Client: The site I'm interested in centers on a leucine in a short helix, flanked by a glutamate and a tyrosine. It belongs to an FeS cluster biogenesis domain-containing protein from Paenibacillus.

The target is: MQITMTDGAVEQIKNKLPAGDGELKLAFDTEDCGCAVTGVPTLWITDRPNKQDVRAEGTPIPVWYDKHHELYFEDRMTLDYEPSRGDFVLKSRGQIYNAKMRLVDKRQQH

My starting minibinder is: SPERRELLDFLEETKVKLEELIEKGEDVNDYLYKVIDILDEIEKKYGDPTFQRMVRIVRILIRRIVKRNYDEEDIIVYIQMIIEIVQ

This is the structural model for those sequences.
């Protein structure tokens, strides 16, 4: 799974995740949708990758995702940042997966 | 809902058939194409737009399984994930 990060997205991630402070994960949250067939992608800061996590290709900052969540995503996506709203945007050539994506720090949750 | 139960029953049957084909070492892709065709028929059978959207998404996910040529063990996991979405 290949993700292209725009310069704005890279800069915003670096501001919130200095090198060595944690790992970036593209998560897929199905619980907020209730009976929805597909969930909502989110960006998480985690302590370490899980056993089933794999690295996305083409990212200047490492991005992890659960191997099986690959089913929910297209092969090639863009992670962008919209500074006027303060939102990350995950999109492909053909669709927007999430236009209001936040970076959530999960390192203090058990 | 009878339409949702029909979809779930079909997906459970699909999982069982895939397990049988994998155990026999037979090609699962030919069967998955038939599954995609049957999902198209299920979508057309009912007029509920919410259900039709659900079936359409299930068909997209199964088409991805075929296109990406996943390992057979992963295919069963993915079918189970699809079943859980529909539940």
């Amino acid at each position: 799974m290949q993700i292209t990060m725009t310069d704005g997205a890279v800069e915003q991630i670096k501001n919130k995740l200095p090198a060595g402070d944690g790992e970036l994960k593209l998560a897929f949250d199905t619980e907020d949708c209730g009976c929805a067939v597909t969930g909502v992608p989110t960006l998480w800061i985690t302590d370490r990758p899980n056993k089933q996590d794999v690295r996305a290709e083409g990212t200047p900052i490492p991005v992890w995702y659960d191997k099986h969540h690959e089913l929910y995503f297209e092969d090639r996506m863009t992670l962008d940042y919209e500074p006027s709203r303060g939102d990350f945007v995950l999109k492909s050539r053909g669709q927007i997966y999430n236009a209001k994506m936040r970076l959530v720090d999960k390192r203090q949750q058990h | 809902s009878p339409e949702r139960r029909e979809l779930l029953d079909f997906l459970e049957e699909t999982k069982v058939k895939l397990e049988e084909l994998i155990e026999k070492g037979e090609d699962v892709n030919d069967y998955l194409y038939k599954v995609i065709d049957i999902l198209d028929e299920i979508e057309k059978k009912y007029g509920d737009p919410t259900f039709q959207r659900m079936v359409r998404i299930v068909r997209i996910l199964i088409r991805r399984i075929v296109k990406r040529n996943y390992d057979e063990e992963d295919i069963i996991v993915y079918i189970q994930m699809i079943i859980e979405i529909v539940q």

Consultant: All the structures and changes in binding here come from computation, not measurement. The binder presents its third and fourth helices to that leucine, target Leu71, and its surroundings. Every substitution is in the binder, and each candidate is compared with the running best, initially your starting design.

Client: What does Ile57Trp + Leu61Ala + Arg68Glu do?

Consultant: The modelled interaction gets much weaker, with no reliable pose. Binder Ile57 originally rests on target Val37 and Thr38, Leu61 covers target Leu71, and Arg68 forms a salt bridge with target Asp75. Alanine probably leaves a gap, while glutamate could repel that aspartate.

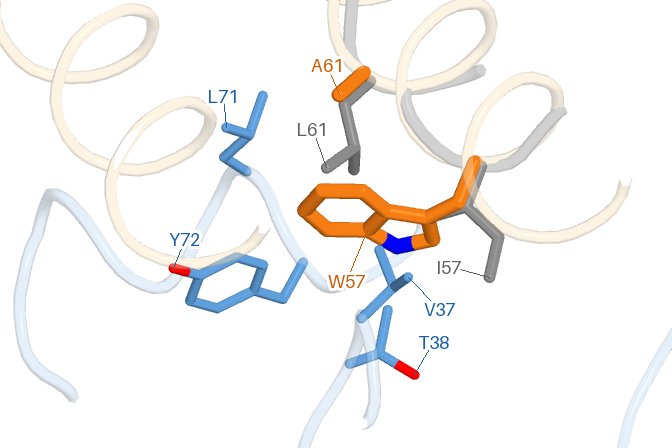
Ile57Trp and Leu61Ala overlaid on the earlier pose near target Val37 and Leu71, with old side chains gray, new ones orange and target residues blue. Only one of the repeated predictions is pictured each time, with dashes for its possible hydrogen bonds; the description keeps to bonds found in a majority of the models.

Client: And Ile57Gln + Arg68Ala + Tyr70Met + Val77Met?

Consultant: This is predicted to destabilize the complex severely, leaving its geometry uncertain. Besides its salt bridge, binder Arg68 hydrogen-bonds to the backbone of target Glu70 and Phe73, and alanine can do neither. Altering Val77, which sits against target His68, may also contribute.

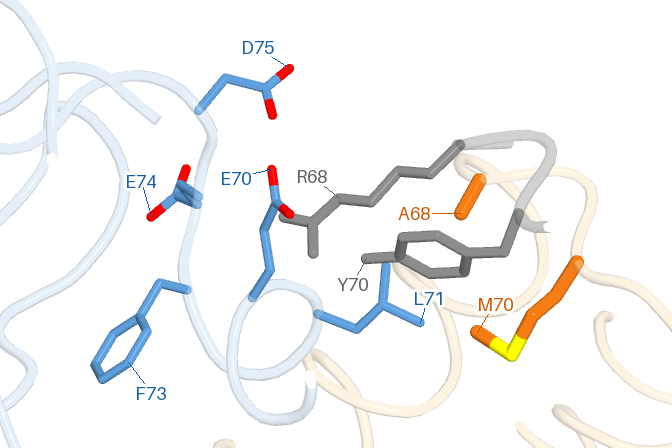
Arg68Ala and Tyr70Met beside target Glu70, Phe73 and Asp75.

Client: What about Arg68Phe + Tyr70Lys + Ile85Ala?

Consultant: The modelled interaction is far weaker, and no convincing pose emerges. Phenylalanine has arginine's bulk without its charge or hydrogen-bond donors. Alanine also shortens binder Ile85, which touches target Val37 and Tyr72.

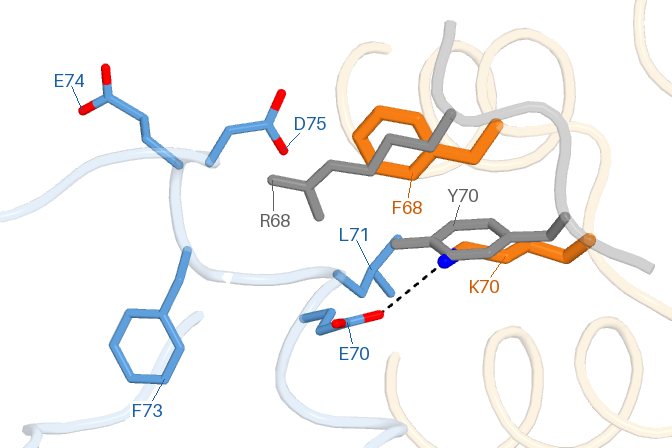
Arg68Phe and Tyr70Lys near target Glu70 and Asp75.

Client: How does Tyr70Phe + Met81Phe fare?

Consultant: A large destabilization is predicted, without a dependable pose. The binder's loop residue Tyr70 only grazes the target, whereas Met81 lies against target His68 and Tyr72. A rigid ring may fit poorly there, though neither substitution is isolated.

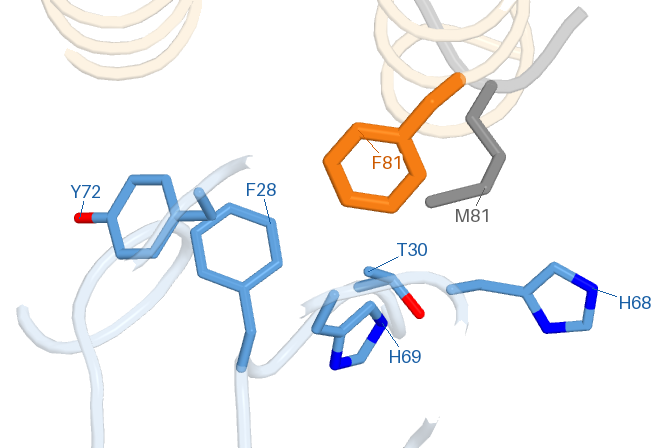
Met81Phe beside target His68 and Tyr72.

Client: Take Phe10Leu + Lys15Tyr + Ile85Met.

Consultant: The modelled interaction weakens sharply, and the binder cannot be placed with confidence. Binder Phe10 and Lys15, in the first helix, have no lasting target contact, and position 85 stays hydrophobic. The contacts don't explain this result.

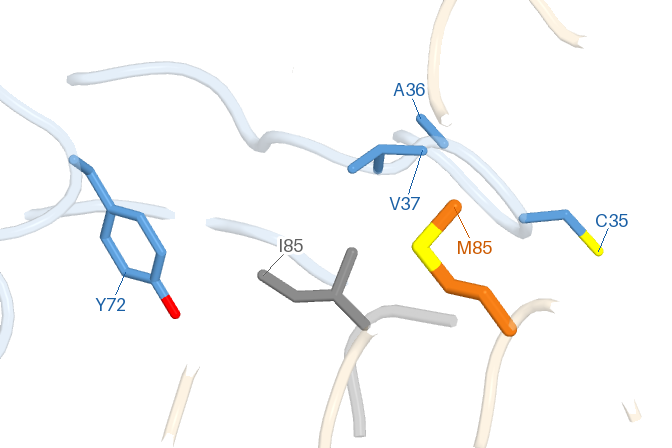
Ile85Met overlaid on the earlier pose near target Val37 and Tyr72.

Client: What happens with Met54Phe + Ile57Met + Arg68Tyr + Tyr78Ile?

Consultant: They are predicted to destabilize the complex greatly, and the pose is unresolved. Binder Arg68 loses its charge, Tyr78 loses the ring lying against target His68 and Leu71, and two residues touching target Val37 change shape. Any of these could matter.

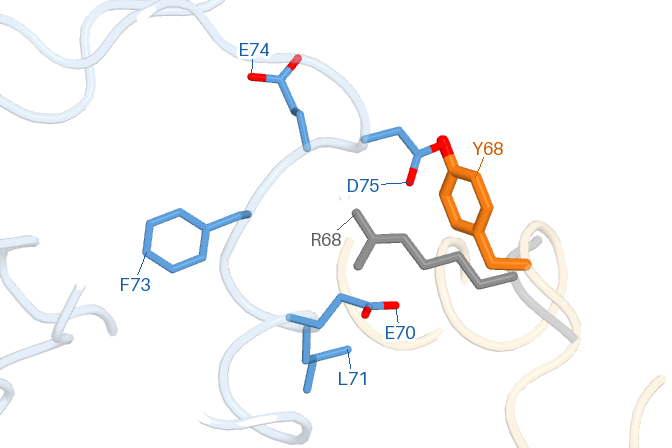
Arg68Tyr overlaid on the earlier pose near target Glu70, Phe73 and Asp75.

Client: And Met54Leu + Leu61Glu + Asp74Ala + Ile85Glu?

Consultant: The modelled interaction becomes much weaker, with no trustworthy pose. Glutamates replace hydrophobic side chains facing target Leu71 and Val37, where burying charge is probably costly. Alanine also cannot keep binder Asp74's salt bridge to target Lys67 or its hydrogen bond to target His68.

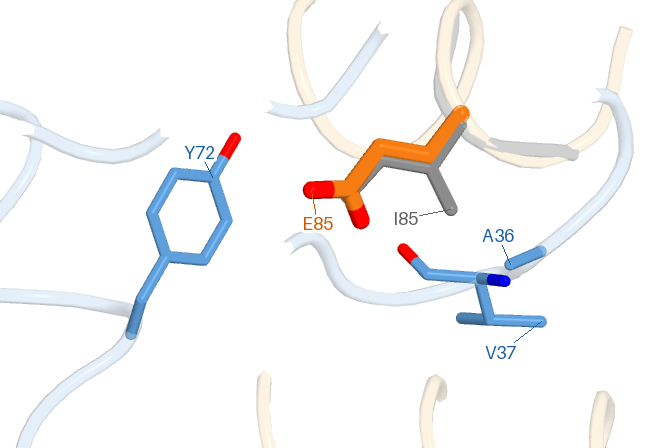
Ile85Glu overlaid on the earlier pose near target Val37 and Tyr72.

Client: How about Leu61Arg + Arg64Val + Tyr70His?

Consultant: The prediction is a far less stable complex of uncertain arrangement. Binder Arg64 leans on target Leu71 and hydrogen-bonds to the backbone there and at target Tyr72. Valine cannot supply those bonds, and arginine at binder position 61 would bring charge to a nonpolar patch.

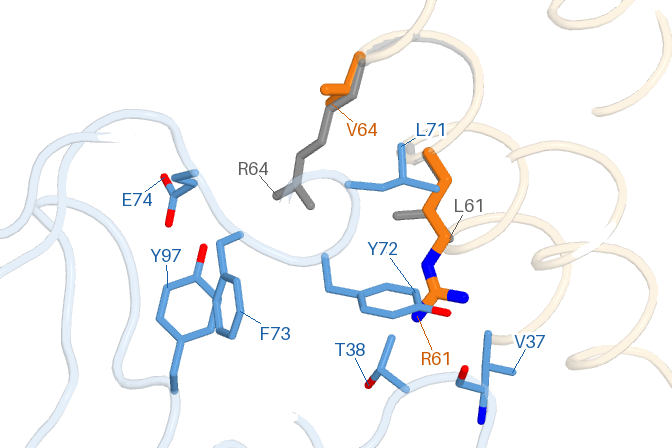
Arg64Val and Leu61Arg overlaid on the earlier pose near target Leu71 and Tyr72.

Client: What comes of Arg4Met + Tyr78Phe + Met81Ser + Ile85Val?

Consultant: The modelled interaction gets weaker, and the pose is doubtful. Three fourth-helix side chains get smaller, which may loosen packing against target His68, Leu71 and Tyr72. Binder Arg4 has no steady target contact to lose.

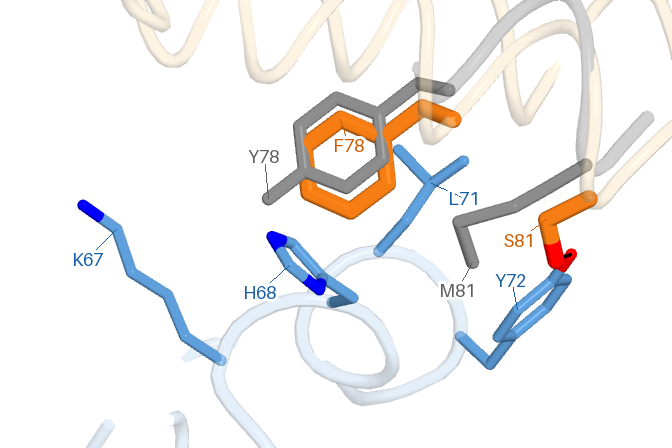
Tyr78Phe and Met81Ser near target His68, Leu71 and Tyr72.

Client: And Asp27Asn + Tyr33Arg + Met81Gln + Ile82Phe?

Consultant: This set is predicted to stabilize the complex and becomes the running best. Where methionine only packed, binder Gln81 hydrogen-bonds to target Tyr72 and the backbone of target His68. Phe82 extends isoleucine's contact with target Leu71 to Tyr72. Binder Tyr78 also gains hydrogen bonds to the backbone of target Lys67 and Leu71, although Arg64 and Ile85 each lose a contact with target Tyr72.

Glutamine is about as long as methionine, so it plausibly fills that space while satisfying polar groups. Binder positions 27 and 33 stay off the interface, but no single substitution can take the credit.

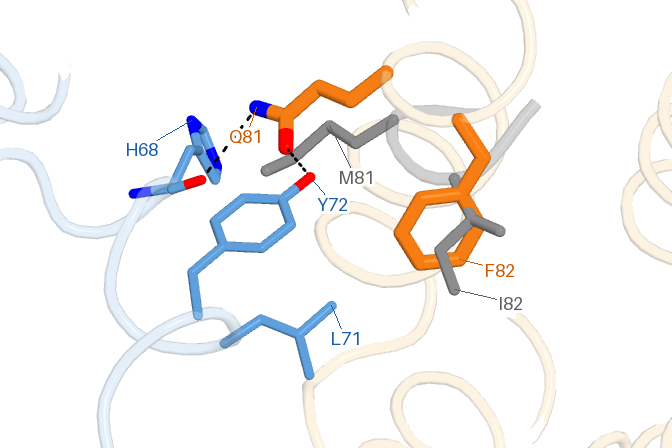
Met81Gln and Ile82Phe against target His68, Leu71 and Tyr72.

Client: From there, what does Ile65Met + Lys67Arg do?

Consultant: The modelled interaction gets stronger, so both carry forward. Binder Met65 keeps isoleucine's contact with target Leu71. Binder Lys67 had no steady partner, but arginine there joins Arg68 in pairing with target Asp75, perhaps helped by its broad charged tip. Elsewhere, binder Met54, Tyr70 and Ile85 gain packing on target Cys35, Leu71 and Thr30, respectively, while packing by Asp74 on target His68 and Ile85 on target Ala36 lapses.

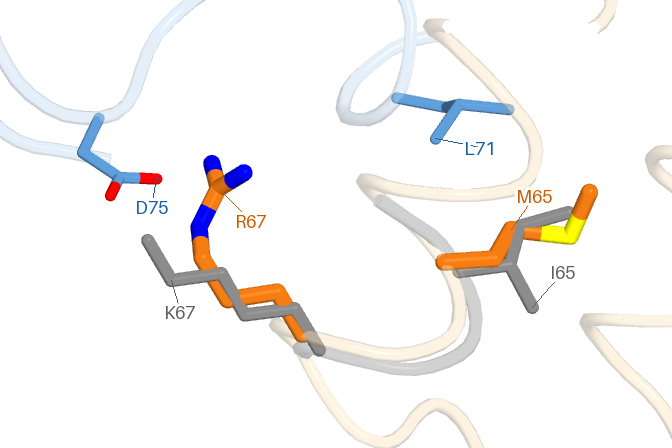
Ile65Met and Lys67Arg beside target Leu71 and Asp75.

Client: What about Asp40Glu + Glu72Asn?

Consultant: The modelled interaction is essentially unchanged, and the running best stays. Neither binder position holds a target contact before or after, which probably explains why.

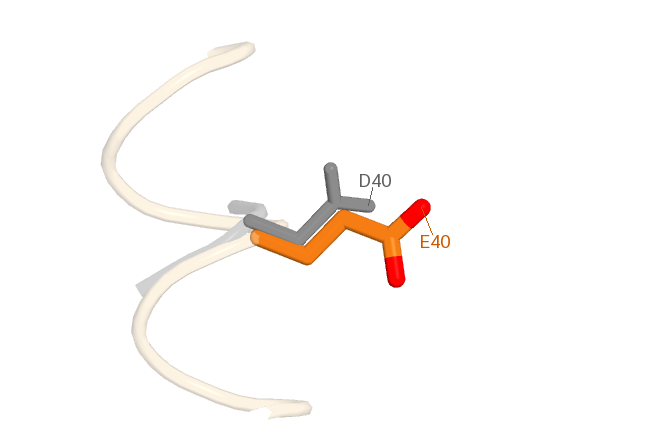
Asp40Glu, with no target residue close enough to draw.

Client: How does Ile57Pro + Leu61Ala + Arg64Leu + Tyr78Asp fare?

Consultant: It is predicted to destabilize the complex heavily, with no credible pose. Binder Leu61, Arg64 and Tyr78 all surround target Leu71, and the latter two hydrogen-bond to its backbone. Their replacements probably dismantle that enclosure, while proline may distort the third helix.

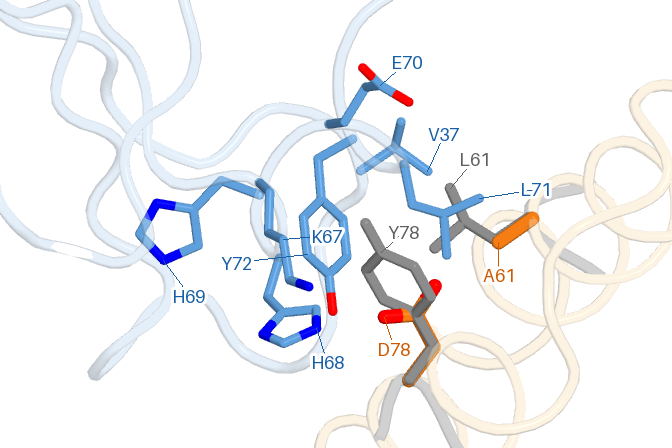
Tyr78Asp and Leu61Ala overlaid on the earlier pose near target His68, Leu71 and Tyr72.

Client: And Met54Phe + Tyr70Arg?

Consultant: A much weaker modelled interaction results, and the placement is unreliable. In the running best, binder Met54 touches target Cys35, and Tyr70 hydrogen-bonds to target Glu70 while resting on target Leu71. Phenylalanine may crowd the cysteine's loop, or arginine may poorly replace the ring.

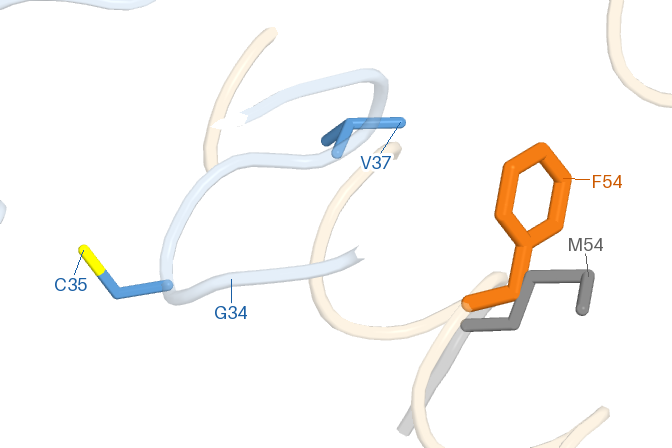
Met54Phe near target Gly34, Cys35 and Val37.

Client: What of Met65Trp + Arg67Gly + Arg68Gln + Ile85Thr?

Consultant: The complex is predicted to be far less stable, with no clear pose. Both binder arginines that pair with target Asp75 are gone. Tryptophan may also crowd target Leu71, and threonine offers target Thr30 less packing surface than isoleucine does.

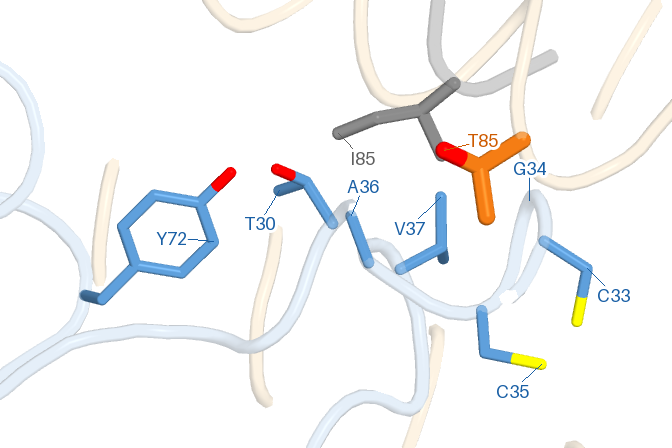
Ile85Thr near target Thr30, Val37 and Tyr72.

Client: How about Asn69Gly + Glu72Gln + Ile85Met?

Consultant: The modelled interaction strengthens, making this the running best. Where isoleucine touched target Thr30, binder Met85 also reaches target Val37 and Tyr72, plausibly through its longer, flexible chain. Binder Tyr78 adds a hydrogen bond to the backbone of target Glu70.

Binder Gly69 and Gln72 make no steady target contact, though glycine might ease the turn between helices. Ile85Met also appears in the much weaker candidate with Phe10Leu and Lys15Tyr, so any benefit may depend on context.

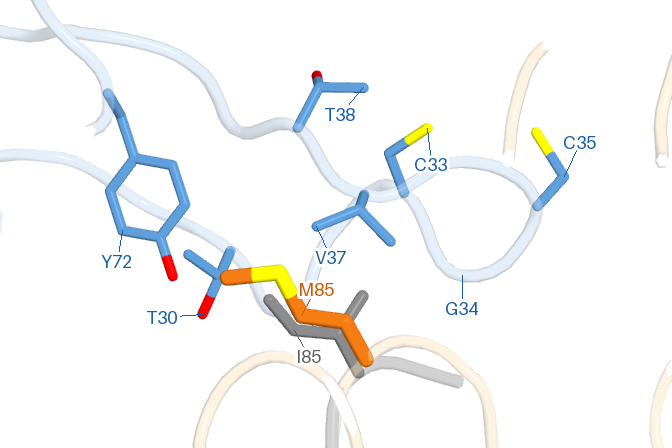
Ile85Met beside target Thr30, Val37 and Tyr72.

Client: And Val28Ala + Ile38Lys + Ile57Tyr?

Consultant: These are predicted to destabilize the complex, so they are dropped. Binder Tyr57 keeps isoleucine's contact with target Val37 and adds target Thr38, so the contacts don't explain the loss. Positions 28 and 38 stay off the interface, but replacing those hydrophobic residues might unsettle the binder's own fold.

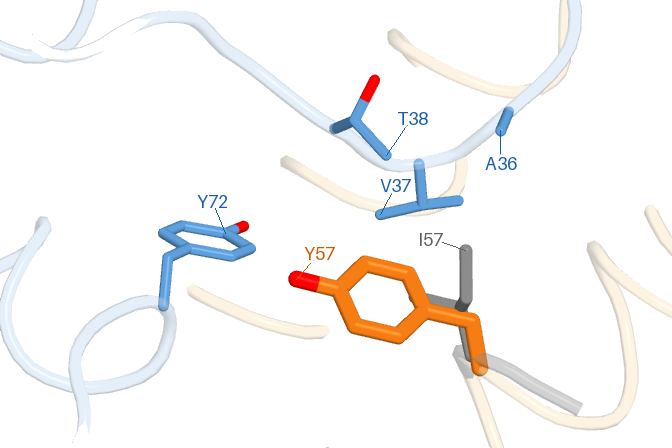
Ile57Tyr near target Val37 and Thr38.

Client: Which design comes out best overall?

Consultant: The one carrying Asp27Asn + Tyr33Arg + Ile65Met + Lys67Arg + Asn69Gly + Glu72Gln + Met81Gln + Ile82Phe + Ile85Met. Its modelled interaction is much stronger than the starting design's, and its interface is confidently predicted.

Its sequence is: SPERRELLDFLEETKVKLEELIEKGENVNDYLRKVIDILDEIEKKYGDPTFQRMVRIVRILIRRMVRRGYDQEDIIVYIQQFIEMVQ

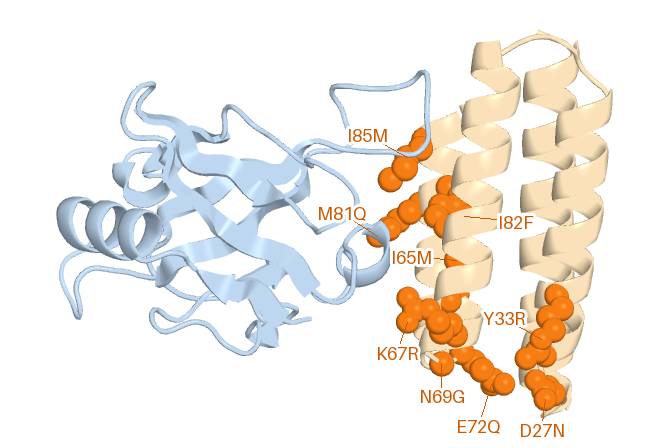
The final complex, with the target pale blue, the binder pale orange and side chains that differ from the start as orange spheres.

Client: So what does this target want from a binder?

Consultant: The predictions favor enclosing target Leu71 with hydrophobic and aromatic side chains: binder Leu61, Met65, Tyr70, Tyr78 and Phe82. Binder Met54, Ile57, Val58 and Met85 extend that nonpolar cover over the target loop around Val37, and Val77 rests on target His68.

They also favor well-placed polar partners. Binder Arg64, Arg68 and Tyr78 hydrogen-bond to the target backbone around Leu71, Arg67 and Arg68 pair with target Asp75, Asp74 engages target His68, and Gln81 links target His68 and Tyr72.

They disfavor candidates that remove the arginine at binder position 64 or 68, shrink or charge position 61, or replace Tyr78. Because substitutions always come in groups, these are patterns rather than proven individual effects, and whether any design really binds remains unknown.